Editing a nanobody against a helix-hairpin-helix protein

The surface this nanobody covers is a patch of helices and connecting loops, where charged and polar side chains sit beside aliphatic and aromatic ones. It belongs to a helix-hairpin-helix domain-containing protein from Flavobacteriaceae, and the sequence here may be just one domain of that protein.

Target: MTFNREDGIKELKTLPRIGDKLASILWRIGIHSISDLKFQSAEELYERYNTLIGKKGNRALMYIVRCGIYVSCVPEQLREKEKLQWFYWNDLKNPKCVSELETIQNELGILVTSQKAKSK

Starting nanobody: QVQLQESGGGVVGPGGSLRLACAFSGRTSSILPIAWFRQTPGEERDFVAAIDFEDGSTSYGDFVEGRFTITRDNAKNTVNLQMNFLKPEDTADYYCAAYVEIDDDDIAEYWGQGTQVTVSS

The two are predicted to dock like this:
Amino acid sequence: MTFNREDGIKELKTLPRIGDKLASILWRIGIHSISDLKFQSAEELYERYNTLIGKKGNRALMYIVRCGIYVSCVPEQLREKEKLQWFYWNDLKNPKCVSELETIQNELGILVTSQKAKSK
Amino acid sequence: QVQLQESGGGVVGPGGSLRLACAFSGRTSSILPIAWFRQTPGEERDFVAAIDFEDGSTSYGDFVEGRFTITRDNAKNTVNLQMNFLKPEDTADYYCAAYVEIDDDDIAEYWGQGTQVTVSS
């Protein structure tokens, strides 16, 4: 890892609703940049967070993380304004958001794999 | 400790309009956004609209298609949803929710009781 913590924290804080404390938590659970979010599971990151704090944390972490994953996966010109709202990603009230995000991540993975195959 | 109460639901013909209100009270200084959701029986809730309390920015669900407008009335402590060009598909229970910062990066959810909107042909 060549990316220093100060720069990583600063970058993570550009995401919706991510302040100093949450950016530090993300760093501690293995997220050092926006790009690190692309293929993460919000549920898995939530479990790492619970382990870090020793208790069941607020579900809002998953909503904020899903929003961050969306930002990391979707080029700025293609982003839908409603999906930049972290509370859009509340799966208890908007459960389709989980499958939407999984679809976005799967399509990105196919694109990345296809681009690597072409360059060989 | 935020209390929310919806009002303004009712029955309207296709193409008609309704104005929903979400009255909020309690410890309101830490509200981050207020959002509207809707639900039909046997289906999951859908995101309708939201307004951010810090900068006033708004967002809408894809199905809104420019027909609804969310606004905040600071004098009355309400968030209003103006619903125009209503379709039978808009028939649902409409709920408002507040997301409230209670600790550094901890967020609580508060929900109203809901108000029914029925669009009948």

Every structure and binding effect here is computed, not measured. Numbering runs sequentially along each chain rather than following an antibody scheme. Each candidate is made from the best design so far, the parent, and compared with it. Edits are always in the binder, mostly in its binding loops, the CDRs. The starting design has no reliable placement on the target, so its residues have no known partners.

We begin with p.Asp55Thr, which trades a CDR2 negative charge for a small neutral side chain. Computed binding stays about level, and the parent is kept. The candidate has no trustworthy pose either, so this charge alone seems not to be the obstacle.

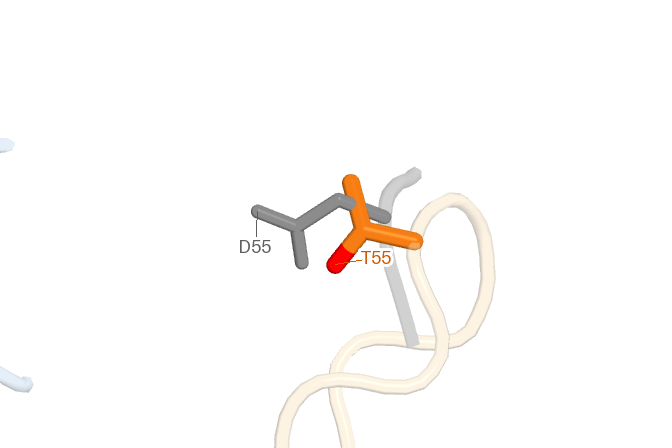
The p.Asp55Thr site, with the old side chain gray and the new one orange; target residues, blue in these close-ups, are too distant to appear here. Only one of the repeated predictions is pictured each time, with dashes for its possible hydrogen bonds; the text follows the consensus of the predictions, so the two can differ.

Next come p.Tyr99Leu and p.Ala108His, removing an aromatic ring from one part of CDR3 and adding one to another. The result is a predicted loss. The binder's placement remains uncertain, and either edit could be responsible.

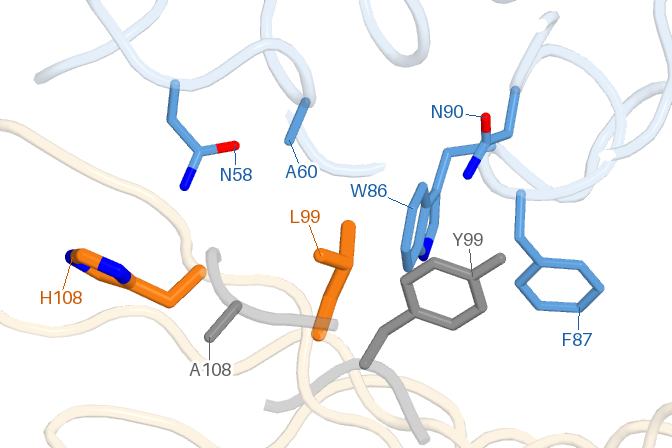
The edits p.Tyr99Leu and p.Ala108His with target Asn58, Ala60, Trp86, Phe87 and Asn90.

The edit p.Tyr99Phe keeps the ring and removes only its hydroxyl. Predicted binding is weaker. That suggests the hydroxyl is useful, though the model is too unsure to name its partner.

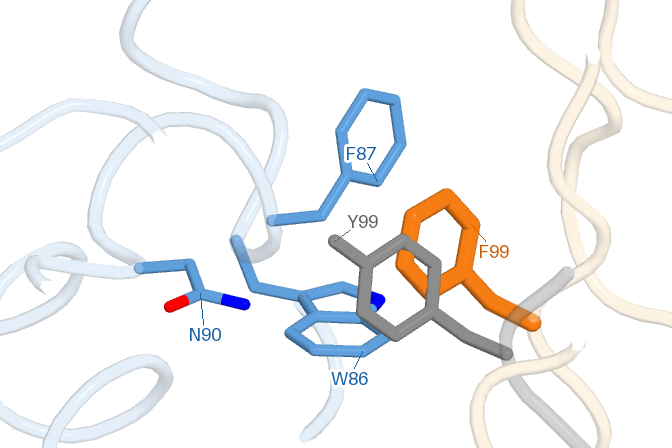
A view of p.Tyr99Phe beside target Trp86, Phe87 and Asn90.

Another candidate shortens a CDR2 acid with p.Glu54Asp and enlarges a CDR3 hydrophobic residue with p.Ile107Phe. Computed binding goes down. With no dependable pose, the shorter reach and the added bulk are both possible causes.

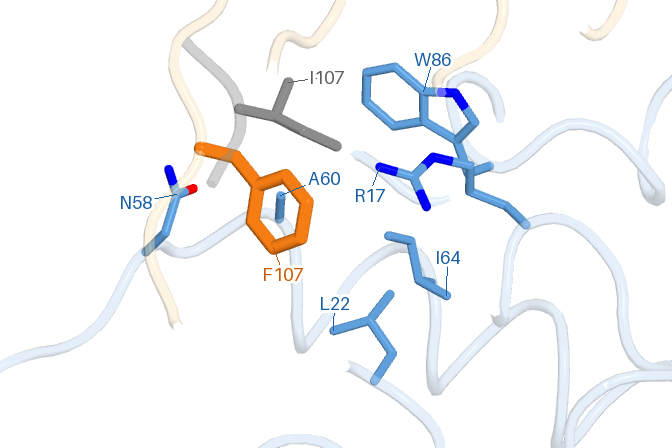
The p.Ile107Phe site among target Arg17, Leu22, Asn58, Ala60, Ile64 and Trp86.

The pair p.Tyr99Ala and p.Ile107Leu cuts the tyrosine back to a methyl group and moves the isoleucine's branch point. This candidate is predicted to bind worse. Losing the ring could cost packing surface, but there are no firm contacts to confirm it.

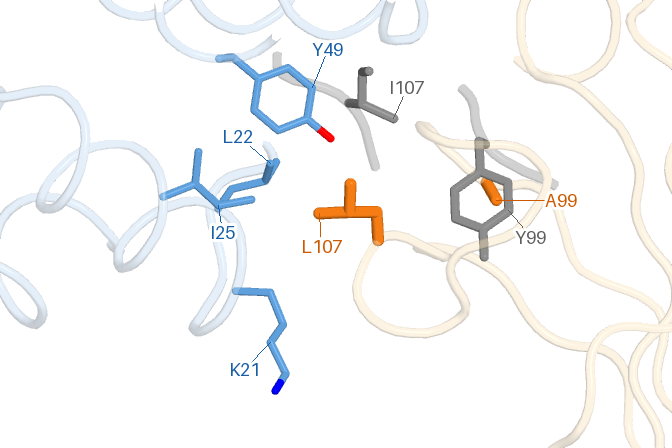
The edits p.Tyr99Ala and p.Ile107Leu near target Lys21, Leu22, Ile25 and Tyr49, with the old binder laid onto the new pose.

With p.Glu109Arg, a CDR3 charge flips from negative to positive. The modelled interaction gets weaker. The binder still does not settle anywhere, leaving the loss without a structural explanation.

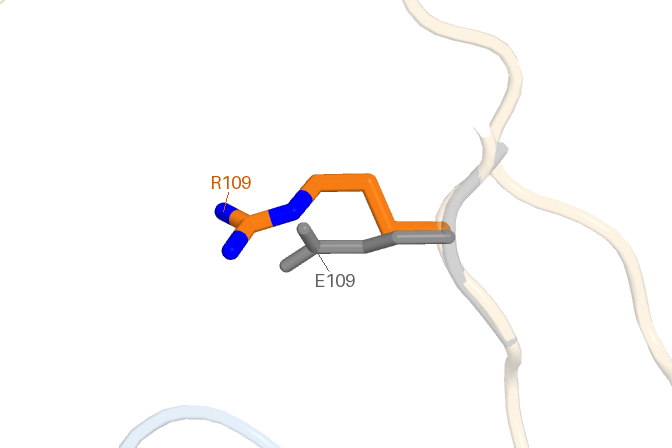
The p.Glu109Arg site, with the old binder laid onto the new pose and no target residue near enough to draw.

The edit p.Asp106Asn neutralizes one of a run of CDR3 aspartates while keeping nearly the same shape. Computed binding falls. The pose is unresolved, but so small a change in shape hints that the carboxylate itself matters.

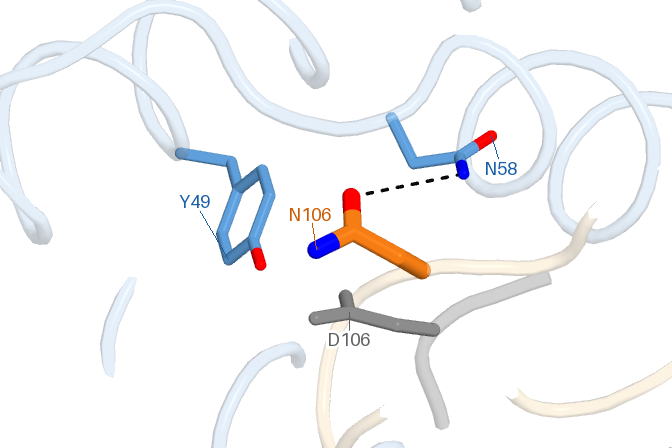
A view of p.Asp106Asn with target Tyr49 and Asn58.

Now p.Tyr99Phe is combined with p.Glu101Arg, another charge reversal in CDR3. Together they give a predicted loss, with no convincing placement. The phenylalanine is already unfavorable alone, so the arginine's share is unclear.

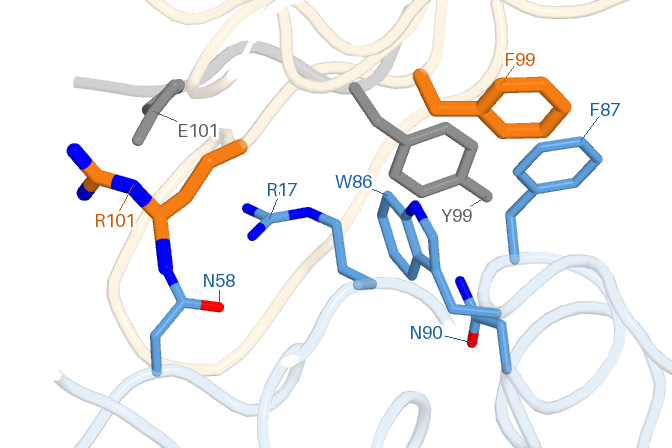
The edits p.Tyr99Phe and p.Glu101Arg with target Arg17, Asn58, Trp86, Phe87 and Asn90.

In CDR2, p.Ala50Tyr and p.Ser59Tyr replace small side chains with large aromatic ones. Predicted binding is weaker than the parent's. Tyrosines often serve antibody interfaces well, but these fail to anchor the binder in the model.

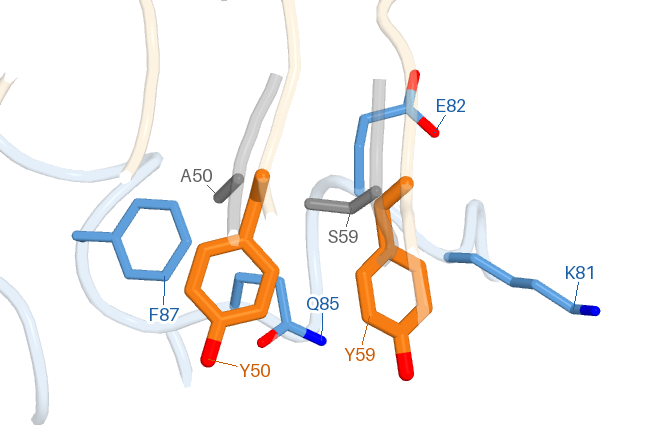
The edits p.Ala50Tyr and p.Ser59Tyr near target Lys81, Glu82, Gln85 and Phe87.

The following candidate carries p.Ile107Phe alone, putting a flat ring in place of a branched chain. It is predicted to bind worse. Its pose is uncertain, but the phenylalanine is evidently unfavorable without any change at position 54.

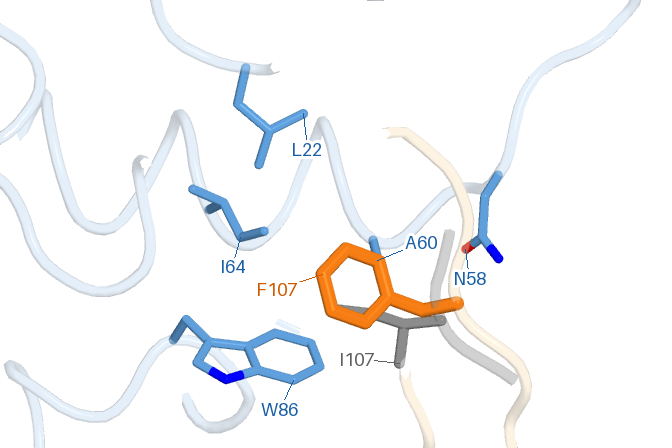
The edit p.Ile107Phe beside target Leu22, Asn58, Ala60, Ile64 and Trp86.

In CDR1, p.Ser30Asn swaps a hydroxyl for a somewhat larger amide. Computed binding goes up sharply, and this candidate becomes the parent. The binder now takes a definite position on the target, yet Asn30 makes no lasting contact there. The contacts therefore do not explain the gain, although asparagine might favor a CDR1 shape that suits docking.

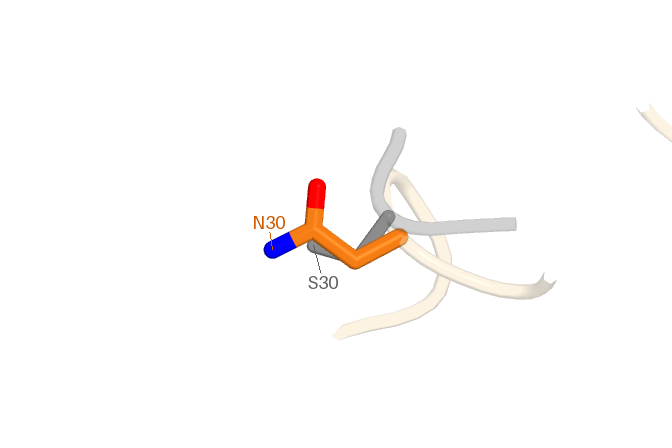
The p.Ser30Asn site, with no target residue close enough to be shown.

On this parent, p.Tyr99Met and p.Asp105Tyr alter two CDR3 residues. Tyr99 lies against target Trp86 and Phe87 and hydrogen-bonds to Asn90. Asp105 nestles against target Gly19, Lys21 and Leu22, with hydrogen bonds to the backbone of Gly19 and Leu22. The predicted loss is large, and the defined pose disappears. Asp105 sits where a target helix begins, a natural place for a carboxylate to meet exposed backbone NH groups. Tyrosine probably cannot take over that job, while methionine lacks both the ring and the hydroxyl of Tyr99. Either edit may account for the drop.

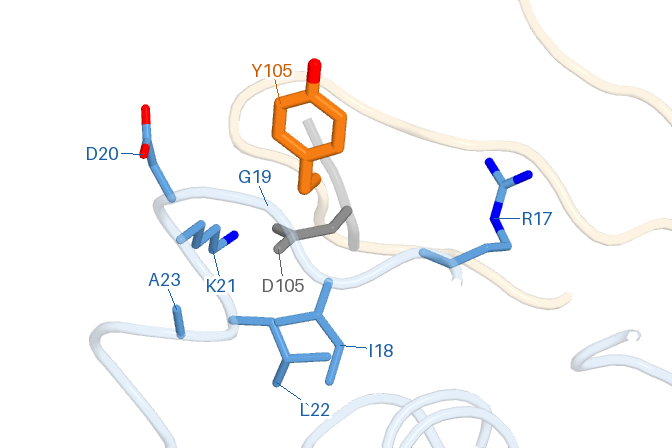
The edit p.Asp105Tyr beside target Arg17 through Ala23, with the variant laid onto the parent's pose.

The edits p.Pro33Asn and p.Tyr99Gln both put amides against the target's aromatic patch. In the parent, CDR1 Pro33 touches target Phe87, while Tyr99 meets Trp86, Phe87 and Asn90. The modelled interaction gets much weaker, and the binder can no longer be placed reliably. Polar amides are probably poor cover for those rings, though this pair cannot show which edit costs more.

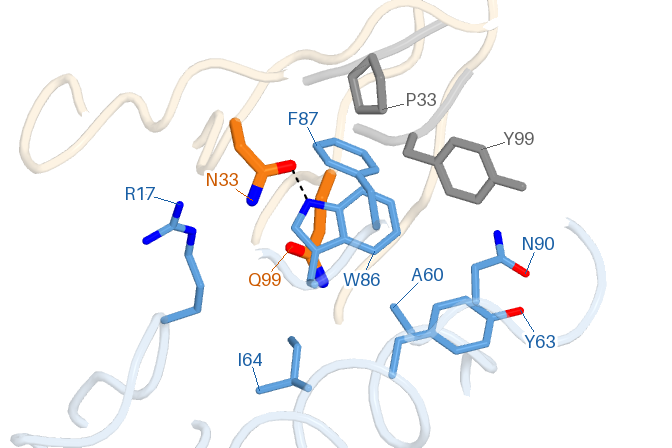
The edits p.Pro33Asn and p.Tyr99Gln with target residues including Trp86, Phe87 and Asn90.

Next, p.Pro33Val is paired with p.Gly56Asp. Pro33 rests on target Phe87, and Gly56, in CDR2, has no consistent partner. Predicted binding is stronger, so both edits pass into the new parent. Val33 keeps the contact with Phe87, and binder Ala50 now touches that ring too, while Asp56 does not engage the target. Valine may allow a snugger nonpolar fit around Phe87, but neither edit is tested alone, so the gain belongs to the pair.

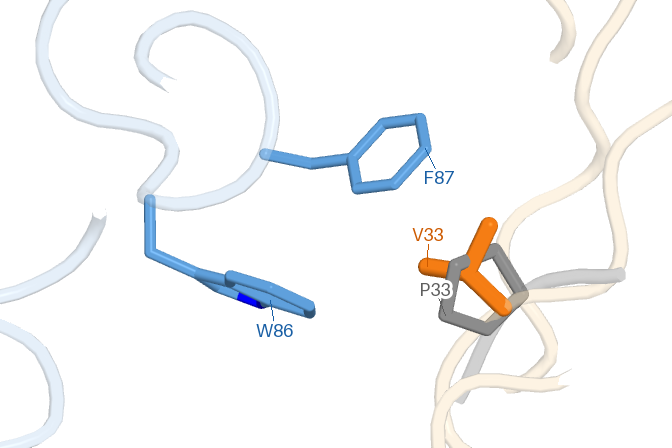
A view of p.Pro33Val beside target Trp86 and Phe87.

With p.Leu32Trp and p.Ile107Tyr, two aliphatic residues become aromatic. Leu32, in CDR1, leans on target Arg17 and Trp86, and Ile107 fits against Ala60, Ile64 and Trp86. Computed binding goes down steeply. Trp32 keeps the same partners. Tyr107 retains Ile64 but leaves Ala60 and Trp86, instead touching Arg17 and Leu22 and hydrogen-bonding to the Arg17 backbone. Elsewhere, binder Asp106 loses its hydrogen bond to target Asn58 and touches Lys21, and binder Glu109 gains a hydrogen bond to target Tyr63. The added bulk may push CDR3 out of its preferred seat, and the new contacts do not appear to compensate.

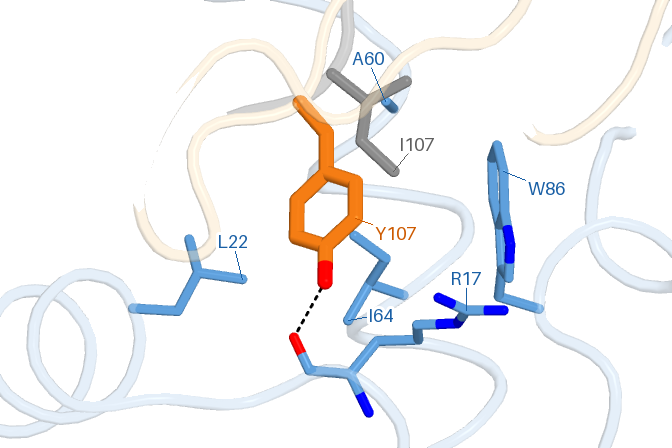
The edit p.Ile107Tyr among target Arg17, Leu22, Ala60, Ile64 and Trp86.

The edit p.Tyr99Gln now appears by itself, replacing the residue that covers target Trp86 and Phe87 and bonds to Asn90. The candidate is predicted to bind far worse, and its pose becomes uncertain. Glutamine can form hydrogen bonds but has no ring, whereas the earlier phenylalanine has the ring without the hydroxyl. Both lose, which suggests that this site uses both features of tyrosine.

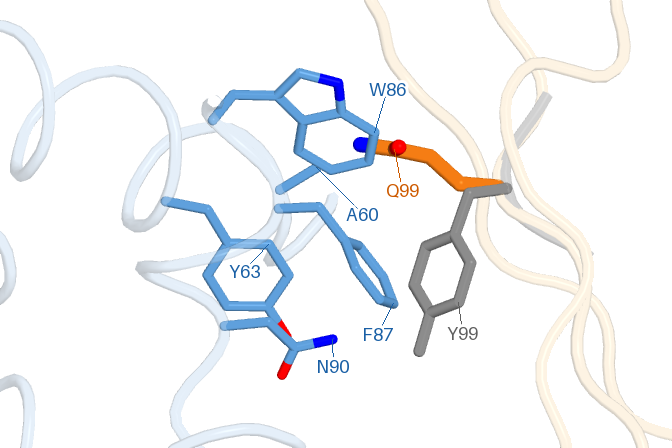
The edit p.Tyr99Gln near target Ala60, Tyr63, Trp86, Phe87 and Asn90, with the variant laid onto the parent's pose.

Another candidate joins p.Asp52Thr to p.Ile107Leu. Asp52, in CDR2, has no stable contact with the target, while Ile107 sits against Ala60, Ile64 and Trp86. The outcome is a large predicted loss. Thr52 also stays out of contact. Leu107 keeps the same hydrophobic neighbors and adds a hydrogen bond from its backbone to target Asn58. Binder Asp106, however, gives up its own bond to Asn58 and touches Lys21, and binder Leu32 loses contact with target Arg17. These shifts suggest a disturbed fit beyond the edited sites.

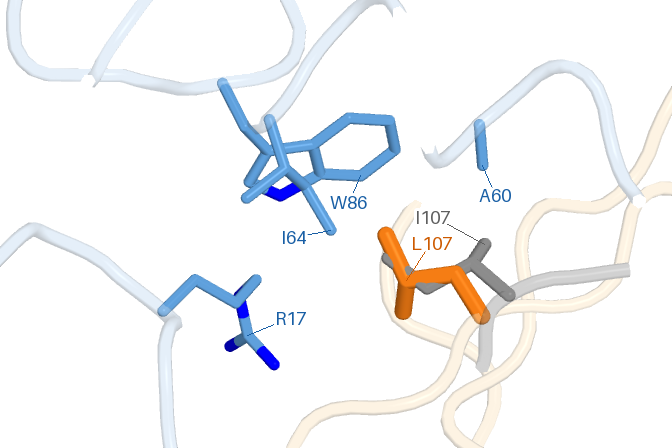
The p.Ile107Leu site in the double edit, with target Arg17, Ala60, Ile64 and Trp86.

On its own, p.Ile107Leu changes only the branching of the side chain that meets target Ala60, Ile64 and Trp86. Predicted binding is much weaker, so the threonine is not needed for a loss of this size. Leu107 again keeps those neighbors and bonds to Asn58 through its backbone, and again binder Asp106 loses its bond to Asn58. Isoleucine branches right beside the backbone, which may hold CDR3 in a shape that leucine, phenylalanine and tyrosine cannot maintain.

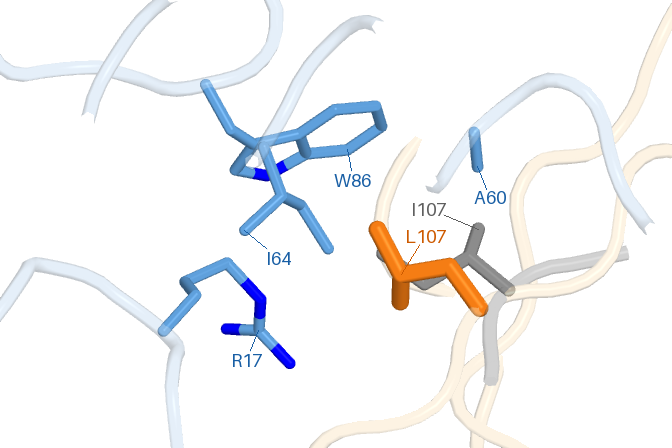
The single edit p.Ile107Leu with target Arg17, Ala60, Ile64 and Trp86.

The best design overall carries p.Ser30Asn, p.Pro33Val and p.Gly56Asp. It is predicted to bind far better than the starting nanobody, and its interface is modelled with confidence.

Final nanobody: QVQLQESGGGVVGPGGSLRLACAFSGRTSNILVIAWFRQTPGEERDFVAAIDFEDDSTSYGDFVEGRFTITRDNAKNTVNLQMNFLKPEDTADYYCAAYVEIDDDDIAEYWGQGTQVTVSS

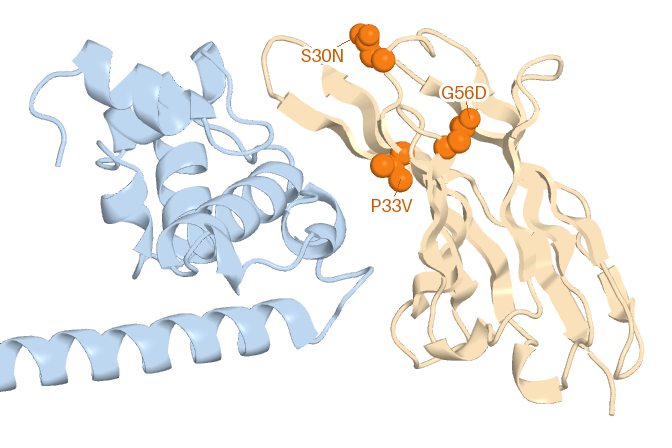
The whole final complex, with the target pale blue, the binder pale orange and the side chains that differ from the start as orange spheres.

What the predictions favor on this target is, first, well-fitted nonpolar cover for Trp86 and Phe87. Binder position 99 does best as tyrosine, whose ring meets both while it hydrogen-bonds to target Asn90. Position 107 does best as isoleucine, against target Ala60, Ile64 and Trp86. Binder Leu32, Val33 and Ala50 complete this patch with modest aliphatic side chains. In the framework, Phe37 and Trp111 rest on target Leu92 and Phe47 on Lys93, though no edit tests them.

The predictions also favor an acidic CDR3. Binder Glu101 forms a salt bridge with target Arg17, and Asp103 forms one with Lys21. Asp105 bonds to the target backbone at Gly19 and Leu22, and Asp106 bonds to Asn58. Binder Asp104 touches Lys21 but also lies near the like charge of target Asp20, so not every acid is necessarily helping. Away from the contacts, asparagine is strongly favored over serine at position 30, and Asp56 comes along with Val33.

The changes to avoid, on these predictions, are removing the ring or hydroxyl of Tyr99, enlarging or rebranching Ile107, and neutralizing or reversing the CDR3 acids tested. Extra aromatic bulk brings no predicted gain in any candidate that adds it, even when it creates new contacts.